# Designing a nanobody against an NTF2 family protein

The target was a nuclear transport factor 2 (NTF2) family protein from Flavobacterium, possibly a single domain of it.

Target sequence: MNKTHFDVVEDADMRLSDALVSQDVGALLHLLHPDAIYTSPHGEVFVGSRNCPASNPQLYRITRLETLERTINFFNSVAVVTAIEKREGLYMDIPFKDLYSTTRMWRFNRNWQMIAATSVII

Starting nanobody (VHH): DVQLVESGGGSVQAGGSLRLSCAASGKNSRFYVMGWFRQAPGKEREGVAAGFRTRGKTYYADSVKGRFTVSLDNAENTVYLQMNSLKPEDTALYYCAAARSTYNGKFPEETMRYWGQGTQVTVSS

The two are predicted to dock like this:
Amino acid sequence: MNKTHFDVVEDADMRLSDALVSQDVGALLHLLHPDAIYTSPHGEVFVGSRNCPASNPQLYRITRLETLERTINFFNSVAVVTAIEKREGLYMDIPFKDLYSTTRMWRFNRNWQMIAATSVII
Amino acid sequence: DVQLVESGGGSVQAGGSLRLSCAASGKNSRFYVMGWFRQAPGKEREGVAAGFRTRGKTYYADSVKGRFTVSLDNAENTVYLQMNSLKPEDTALYYCAAARSTYNGKFPEETMRYWGQGTQVTVSS
């Protein structure tokens, strides 16, 4: 097992959660690959980190996030994180509070950046 | 800072029961998995049982299935190990352990980042 990479990816994934809850767009963009791809729970695909909904807190912001389970798997230079998360927040000023099954893909190239993510409501 | 504090160890005759408790405290101490490891003299430490906070998922080593029950009390942030039908072979130092993430959905020792000091369980014949 890649224990050192495990600790670094776990830390990066936790810093992503912190950036989302604090609406820290600068930290978020630092953790995302510029060409990162996000597929929303409604099936909409966003290409590019600046196009991700969380990059526009006026449109979409998570106000509370609780990670209930996280599993990390490594595939060479890619780490795949799966998580069960409770997310609360606002989308287009409409409150939401849902449980999500989320997959996030991190790639190492000098540092770890998230290259893709998808969520489903469960 | 995070602390795991075990209690409930002691001495018991074979066939008896003990209940171990491990309370987690400190900042960010609501872990995704909490469980128990044990180490007998001259043996490698082994996983005994674990509970996952959210889905009622549990893990048990084959040697304790049917005799031990793990439970996680979210309100008290405490994991318990009910040990029934104890055998001399269960004699060991029992450690509470916790993790924020798992590797491949397993309960491997190397992913546990937080550990208690251990509580001794002694089972006499």

The target site combined a helical face (K3, F6, D7, E10, D11, M14), the terminal M1 and a strand running from T67 to F74, just after E66. The nanobody's CDR1 and CDR2 loops met the beginning of that strand, while CDR3 reached both strand and helix. Residues are numbered sequentially along each chain, not by an antibody scheme.

All structures and binding outcomes here were computed, and none was tested experimentally. Each design was compared with its parent sequence, the best one found up to that point.

## 1. R113H

Engineered into the parent sequence, R113H loosened predicted binding. In CDR3, R113 had rested against target D7 and formed a salt bridge with it. With histidine, the binder could not be placed reliably. Histidine is shorter and mostly neutral, so it probably could not replace that charge pair.

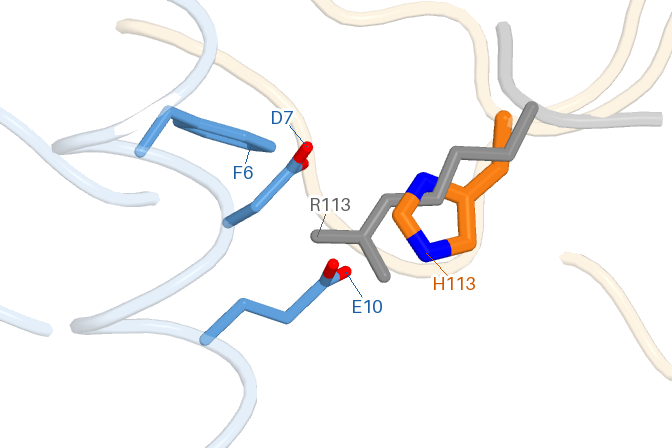
R113H near target F6, D7 and E10, with the old side chain gray, the new one orange and target residues blue. Only one of the repeated predictions is pictured each time, with dashes for its possible hydrogen bonds; some don't hold up in repeat predictions, and the text doesn't count them.

## 2. R30E

From what the model said, R30E likely had no effect on binding. R30, in CDR1, had only grazed target E66. Glutamate put a like charge near E66, and binder S101 lost its hydrogen bond to target R70. Tolerance of a charge reversal suggested that this arginine contributed little.

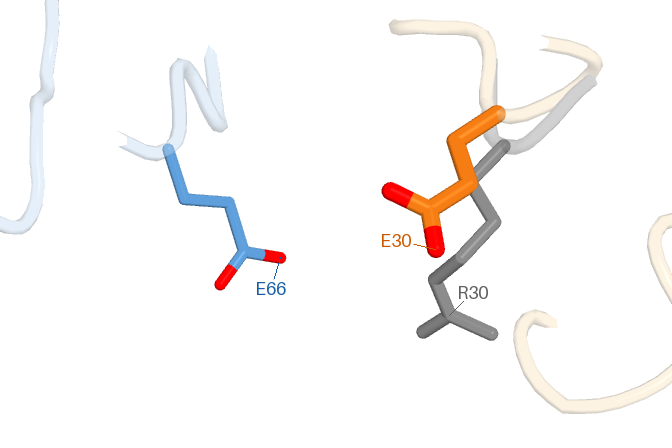
R30E beside target E66.

## 3. S101A

The binder with S101A was a weaker predicted hit than the parent sequence. This CDR3 serine had nestled among target F6, E10, R70 and I72, hydrogen-bonding to E10 and R70. The alanine design had no dependable pose. Alanine lacks only the hydroxyl, which implicated that group in bridging helix and strand.

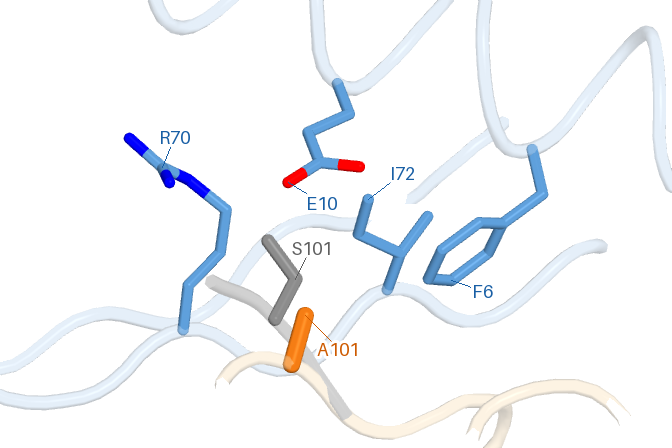
S101A among target F6, E10, R70 and I72.

## 4. R30D and K57R

With R30D and K57R, predicted binding went up. D30 made no lasting target contact, and R57 in CDR2 merely brushed target E69, as lysine had. Elsewhere, binder R113 gained a salt bridge to target D11, while S101 lost its hydrogen bond to target R70. The local contacts did not explain the gain, and neither change could be credited alone. Both were carried forward.

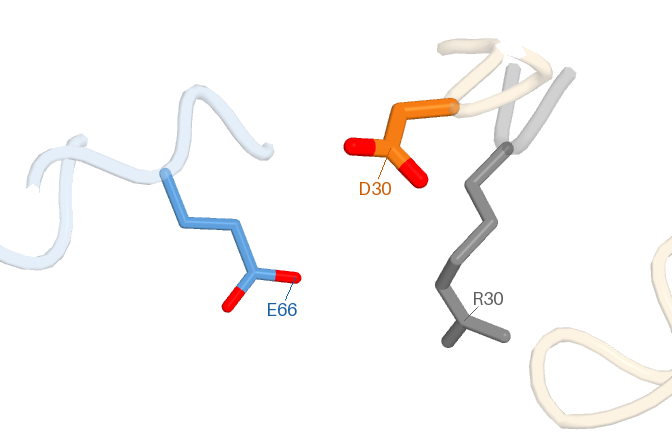
R30D beside target E66.

## 5. Y103R and R113K

Introduced together, Y103R and R113K preserved predicted binding. In CDR3, R103 lay against target F6 and F74 as tyrosine had, plausibly using its long aliphatic stem. K113 kept salt bridges to target D7 and E10 but lacked arginine's link to D11, and binder S101 lost its backbone hydrogen bond to E10. Lysine's positive charge apparently sufficed here, but the parent sequence stayed.

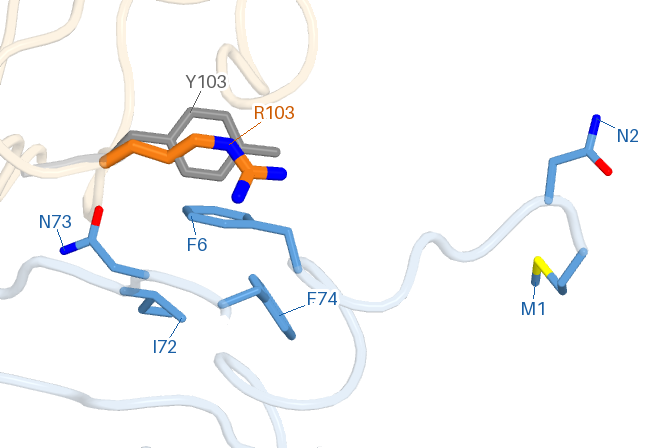
Y103R with target M1, N2, F6, I72, N73 and F74.

## 6. T54L and R100N

According to the model, T54L with R100N likely diminished binding. In CDR2, leucine kept threonine's contacts with target L68 and E69 and reached I84, but gave up the hydrogen bond to E69. In CDR3, asparagine lost arginine's contact with target M14 and only skimmed E10 and R70. Binder R113 also let go of target D7. Either change could have been responsible.

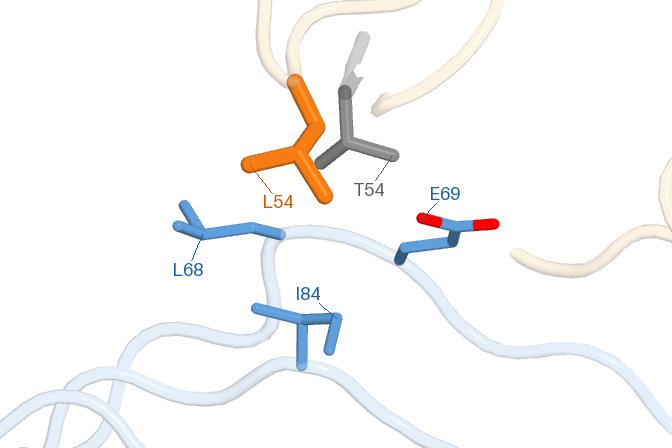
T54L near target L68, E69 and I84.

## 7. Y32T

The Y32T binder was a stronger predicted hit than its parent sequence. Like tyrosine, threonine at this CDR1 position leaned on target E69, but it added a hydrogen bond to the backbone of target R70. Binder E110 and T111 gained contact with target M1, although R55 lost its salt bridge to E69. A smaller side chain may have let the loop settle more comfortably against the strand. Y32T joined the parent sequence.

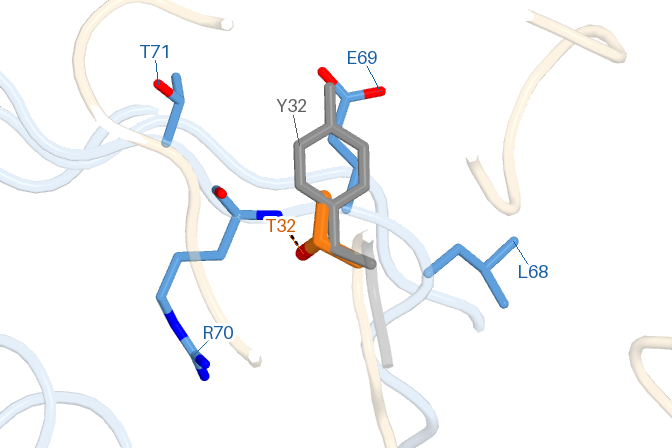
Y32T against target L68, E69, R70 and T71.

## 8. R57K, S101R and T111L

With R57K, S101R and T111L, predicted binding fell sharply. No credible complex emerged. R57 had been marginal at target E69, T111 had touched target M1 and F6, and S101 had occupied the junction of helix and strand. Arginine seemed too large for that pocket and removed the hydroxyl, though its effect was not isolated.

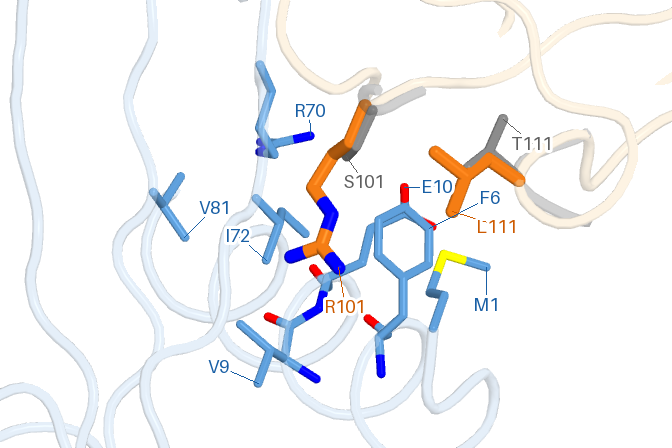
S101R and T111L laid onto the earlier design's pose, with target M1, F6, V9, E10, R70, I72 and V81.

## 9. T32R and R113E

Built into the parent sequence, T32R and R113E greatly loosened predicted binding. The model found no convincing placement. T32 had fitted against target E69 and the R70 backbone, where arginine might be crowded. R113 had paired with target E10 and D11, where glutamate would be expected to repel. Both were plausible causes.

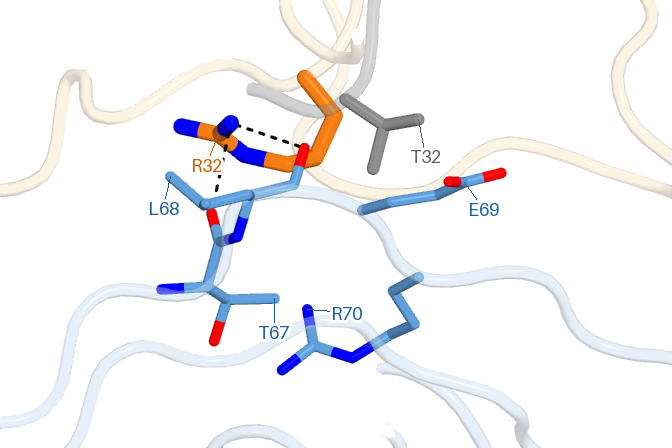
T32R beside target T67, L68, E69 and R70.

## 10. T102Q

By the model's account, T102Q likely diminished binding. This CDR3 position paired backbone to backbone with target R70 and I72, and glutamine maintained that pairing. However, threonine's further hydrogen bonds to target T71 and the R70 backbone disappeared. Its short, branched side chain favors strand geometry and holds a hydroxyl near the main chain, which probably suited this spot better than a long amide.

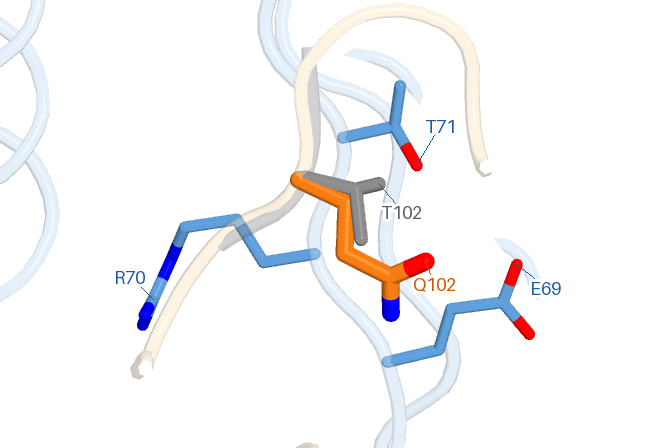
T102Q beside target E69, R70 and T71.

## 11. T54S

The binder with T54S was predicted to be comparable to the parent sequence. Serine retained the contacts with target L68 and I84 and the hydrogen bond to E69, and added a backbone pairing with L68. Binder T32 and E110 lost hydrogen bonds to target R70 and K3, respectively. Threonine's methyl group appeared dispensable, but the change was not adopted at this step.

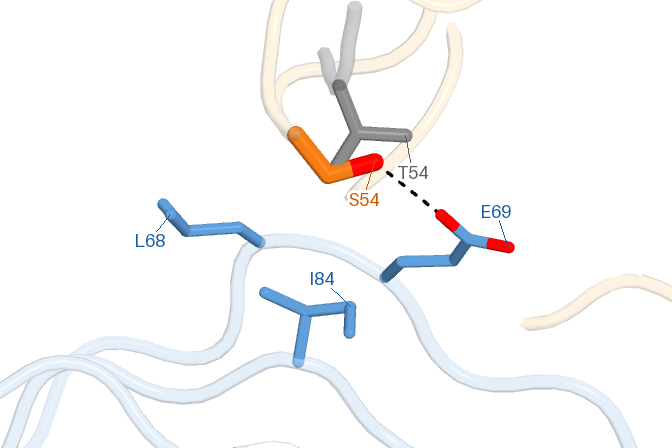
T54S near target L68, E69 and I84.

## 12. D30R, T32Y and R113K

With D30R, T32Y and R113K, predicted binding dropped steeply. R30 formed a salt bridge with target E66, relieving a like-charge pairing but losing aspartate's contacts with T67. Y32 lacked threonine's bond to the target R70 backbone, and K113 paired with target D7 and E10 instead of E10 and D11. Binder S101 also lost contact with target F6 and I72. Since lysine had been tolerated in design 5, the two CDR1 reversions were the likelier cause, despite the new salt bridge.

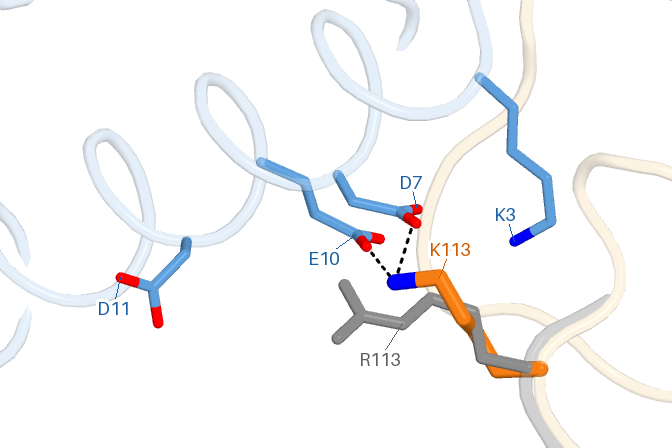
R113K with target K3, D7, E10 and D11.

## 13. Y103F

Placed in the parent sequence, Y103F loosened predicted binding. Phenylalanine kept the contacts with target M1 and F6 and added F74, so local packing did not explain the loss. Binder T54 did lose touch with target L68. Because arginine had been tolerated at 103 alongside R113K, this position may prefer a large side chain with a polar tip.

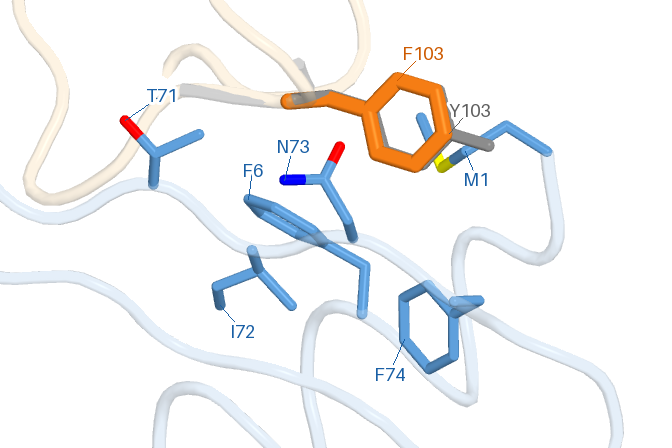
Y103F among target M1, F6, T71, I72, N73 and F74.

## 14. T32W and N104T

The model indicated that T32W with N104T likely diminished binding severely. The pose became uncertain. Tryptophan put a bulky ring where T32 had met target E69 and R70. In CDR3, threonine replaced an asparagine that had hydrogen-bonded to target N73 and, through its backbone, to T71. Crowding or disrupted strand contacts could each account for the result.

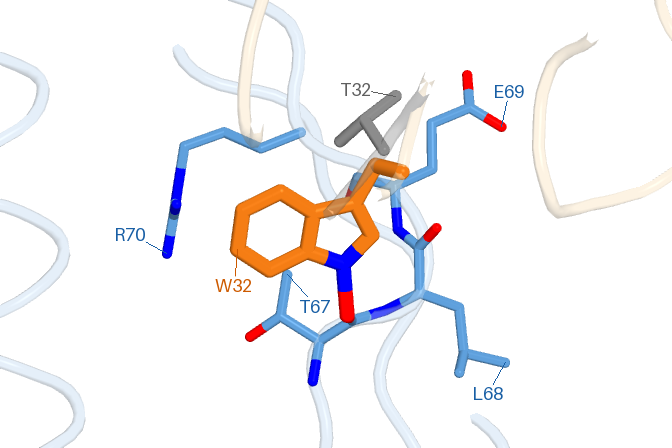
T32W beside target T67, L68, E69 and R70.

## 15. T54P, G105S and R113I

The binder with T54P, G105S and R113I was a far weaker predicted hit. It had no trustworthy pose. Proline removed the hydroxyl at 54, where threonine had bonded to target E69. Serine may have constrained CDR3 where the G105 backbone had bonded to target T71. Isoleucine could not replace the salt bridges to target E10 and D11. These effects could not be separated.

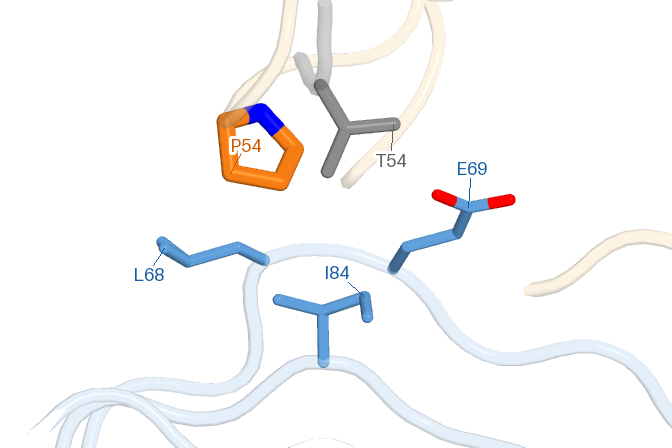
T54P near target L68, E69 and I84.

## 16. Y103A and N104S

With Y103A and N104S, predicted binding went down. Alanine gave up tyrosine's packing against target M1 and F6, leaving only glancing contacts. Serine still hydrogen-bonded to target N73, but lost asparagine's packing there and the backbone bond to T71. Binder T102 lost a bond to T71 too. Together, the smaller side chains probably left this patch underfilled.

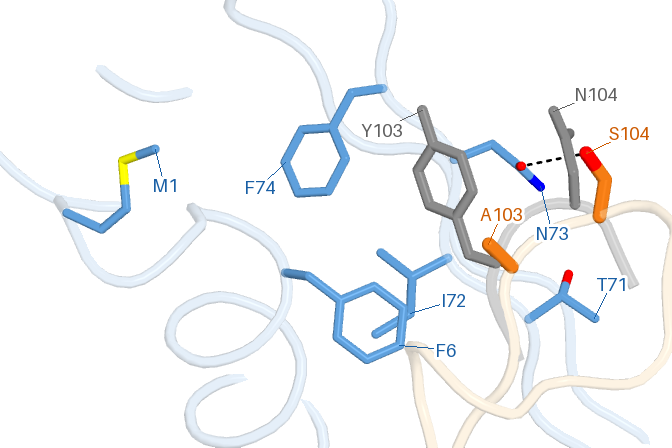
Y103A and N104S with target M1, F6, T71, I72, N73 and F74.

## 17. R100F, S101V and T102R

Engineered in together, R100F, S101V and T102R drastically loosened predicted binding. The model could not settle on a complex. These consecutive CDR3 residues had linked target E10 and M14 on the helix to R70, T71 and I72 on the strand. Removing both hydroxyls and the charge at 100 probably dismantled that network, consistent with designs 3 and 10.

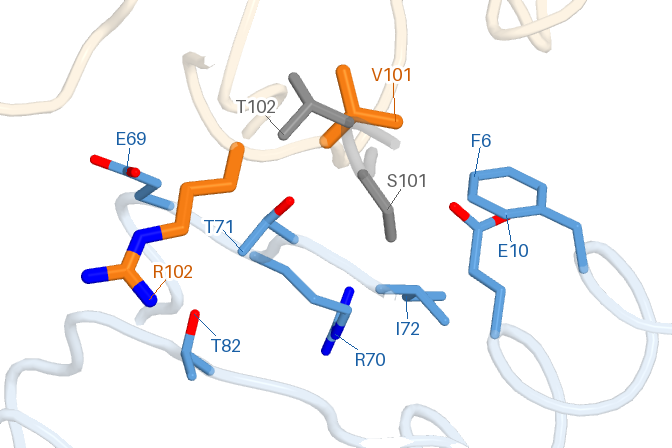
T102R and S101V laid onto the earlier design's pose, with target F6, E10, E69, R70, T71, I72 and T82.

## 18. T54S, R55G and P108L

From what the model said, T54S, R55G and P108L likely enhanced binding by a wide margin. S54 kept the hydrogen bond to target E69 and added backbone pairing with L68. Neither position 55 in CDR2 nor 108 in CDR3 held a stable target contact before or after. Binder D30 moved away from target E66 and met M14, while R53 lost its salt bridge to E66.

Since T54S alone had been neutral, the gain presumably required R55G, P108L or both. Adding glycine and removing proline can alter loop shape, but the contacts did not establish a mechanism. All three changes were kept.

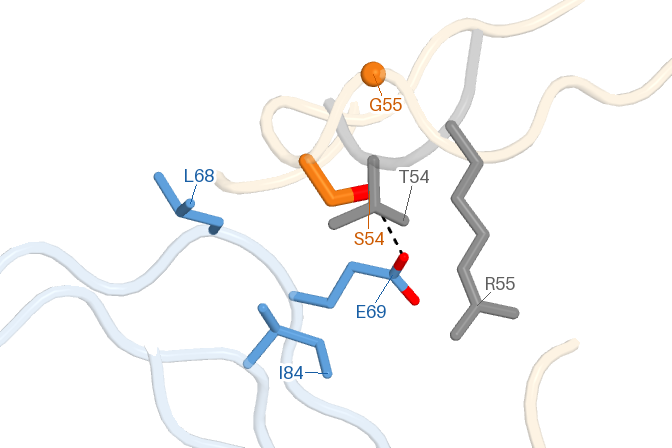
T54S and R55G with target L68, E69 and I84.

## The best design

Design 18 was the best overall, with a confidently modelled interface and far better predicted binding than the start. It carried R30D, Y32T, T54S, R55G, K57R and P108L.

Final sequence: DVQLVESGGGSVQAGGSLRLSCAASGKNSDFTVMGWFRQAPGKEREGVAAGFRSGGRTYYADSVKGRFTVSLDNAENTVYLQMNSLKPEDTALYYCAAARSTYNGKFLEETMRYWGQGTQVTVSS

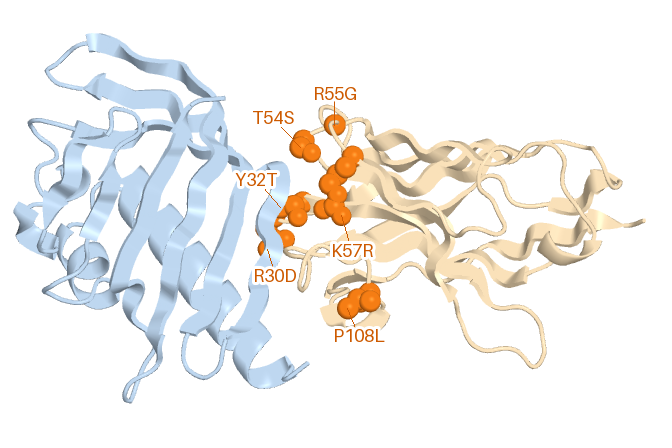
The final complex, with the target pale blue, the binder pale orange and side chains that differ from the start as orange spheres.

## What this target wants from a binder

The predictions favored an interface built around CDR3. Binder positions 101 and 102 suited small hydroxyl side chains: serine between target E10 and R70, and threonine along the strand at R70 to I72. Tyrosine at 103 covered target M1 and F6, while N104 and G105 extended the hydrogen bonding along target T71 to N73.

At the beginning of the strand, the model favored threonine at binder position 32 and serine or threonine at 54, beside target L68 and E69. The hydrogen bond from T32 to the target R70 backbone was absent from the best design, so modest size may have mattered more than that bond.

The acidic helix appeared to call for positive charge. Binder R113 supplied it in earlier designs, whereas R100 made the salt bridges to target E10 and D11 in the final one. Charge pairing with target E66 seemed unnecessary.

The predictions argued against losing the hydroxyl at 101, replacing T102 or putting phenylalanine at 103. Mostly on evidence from combined changes, they also disfavored bulk at 32, nonpolar residues at 54, shrinking 103 and 104 together, and removing positive charge at 100 or 113.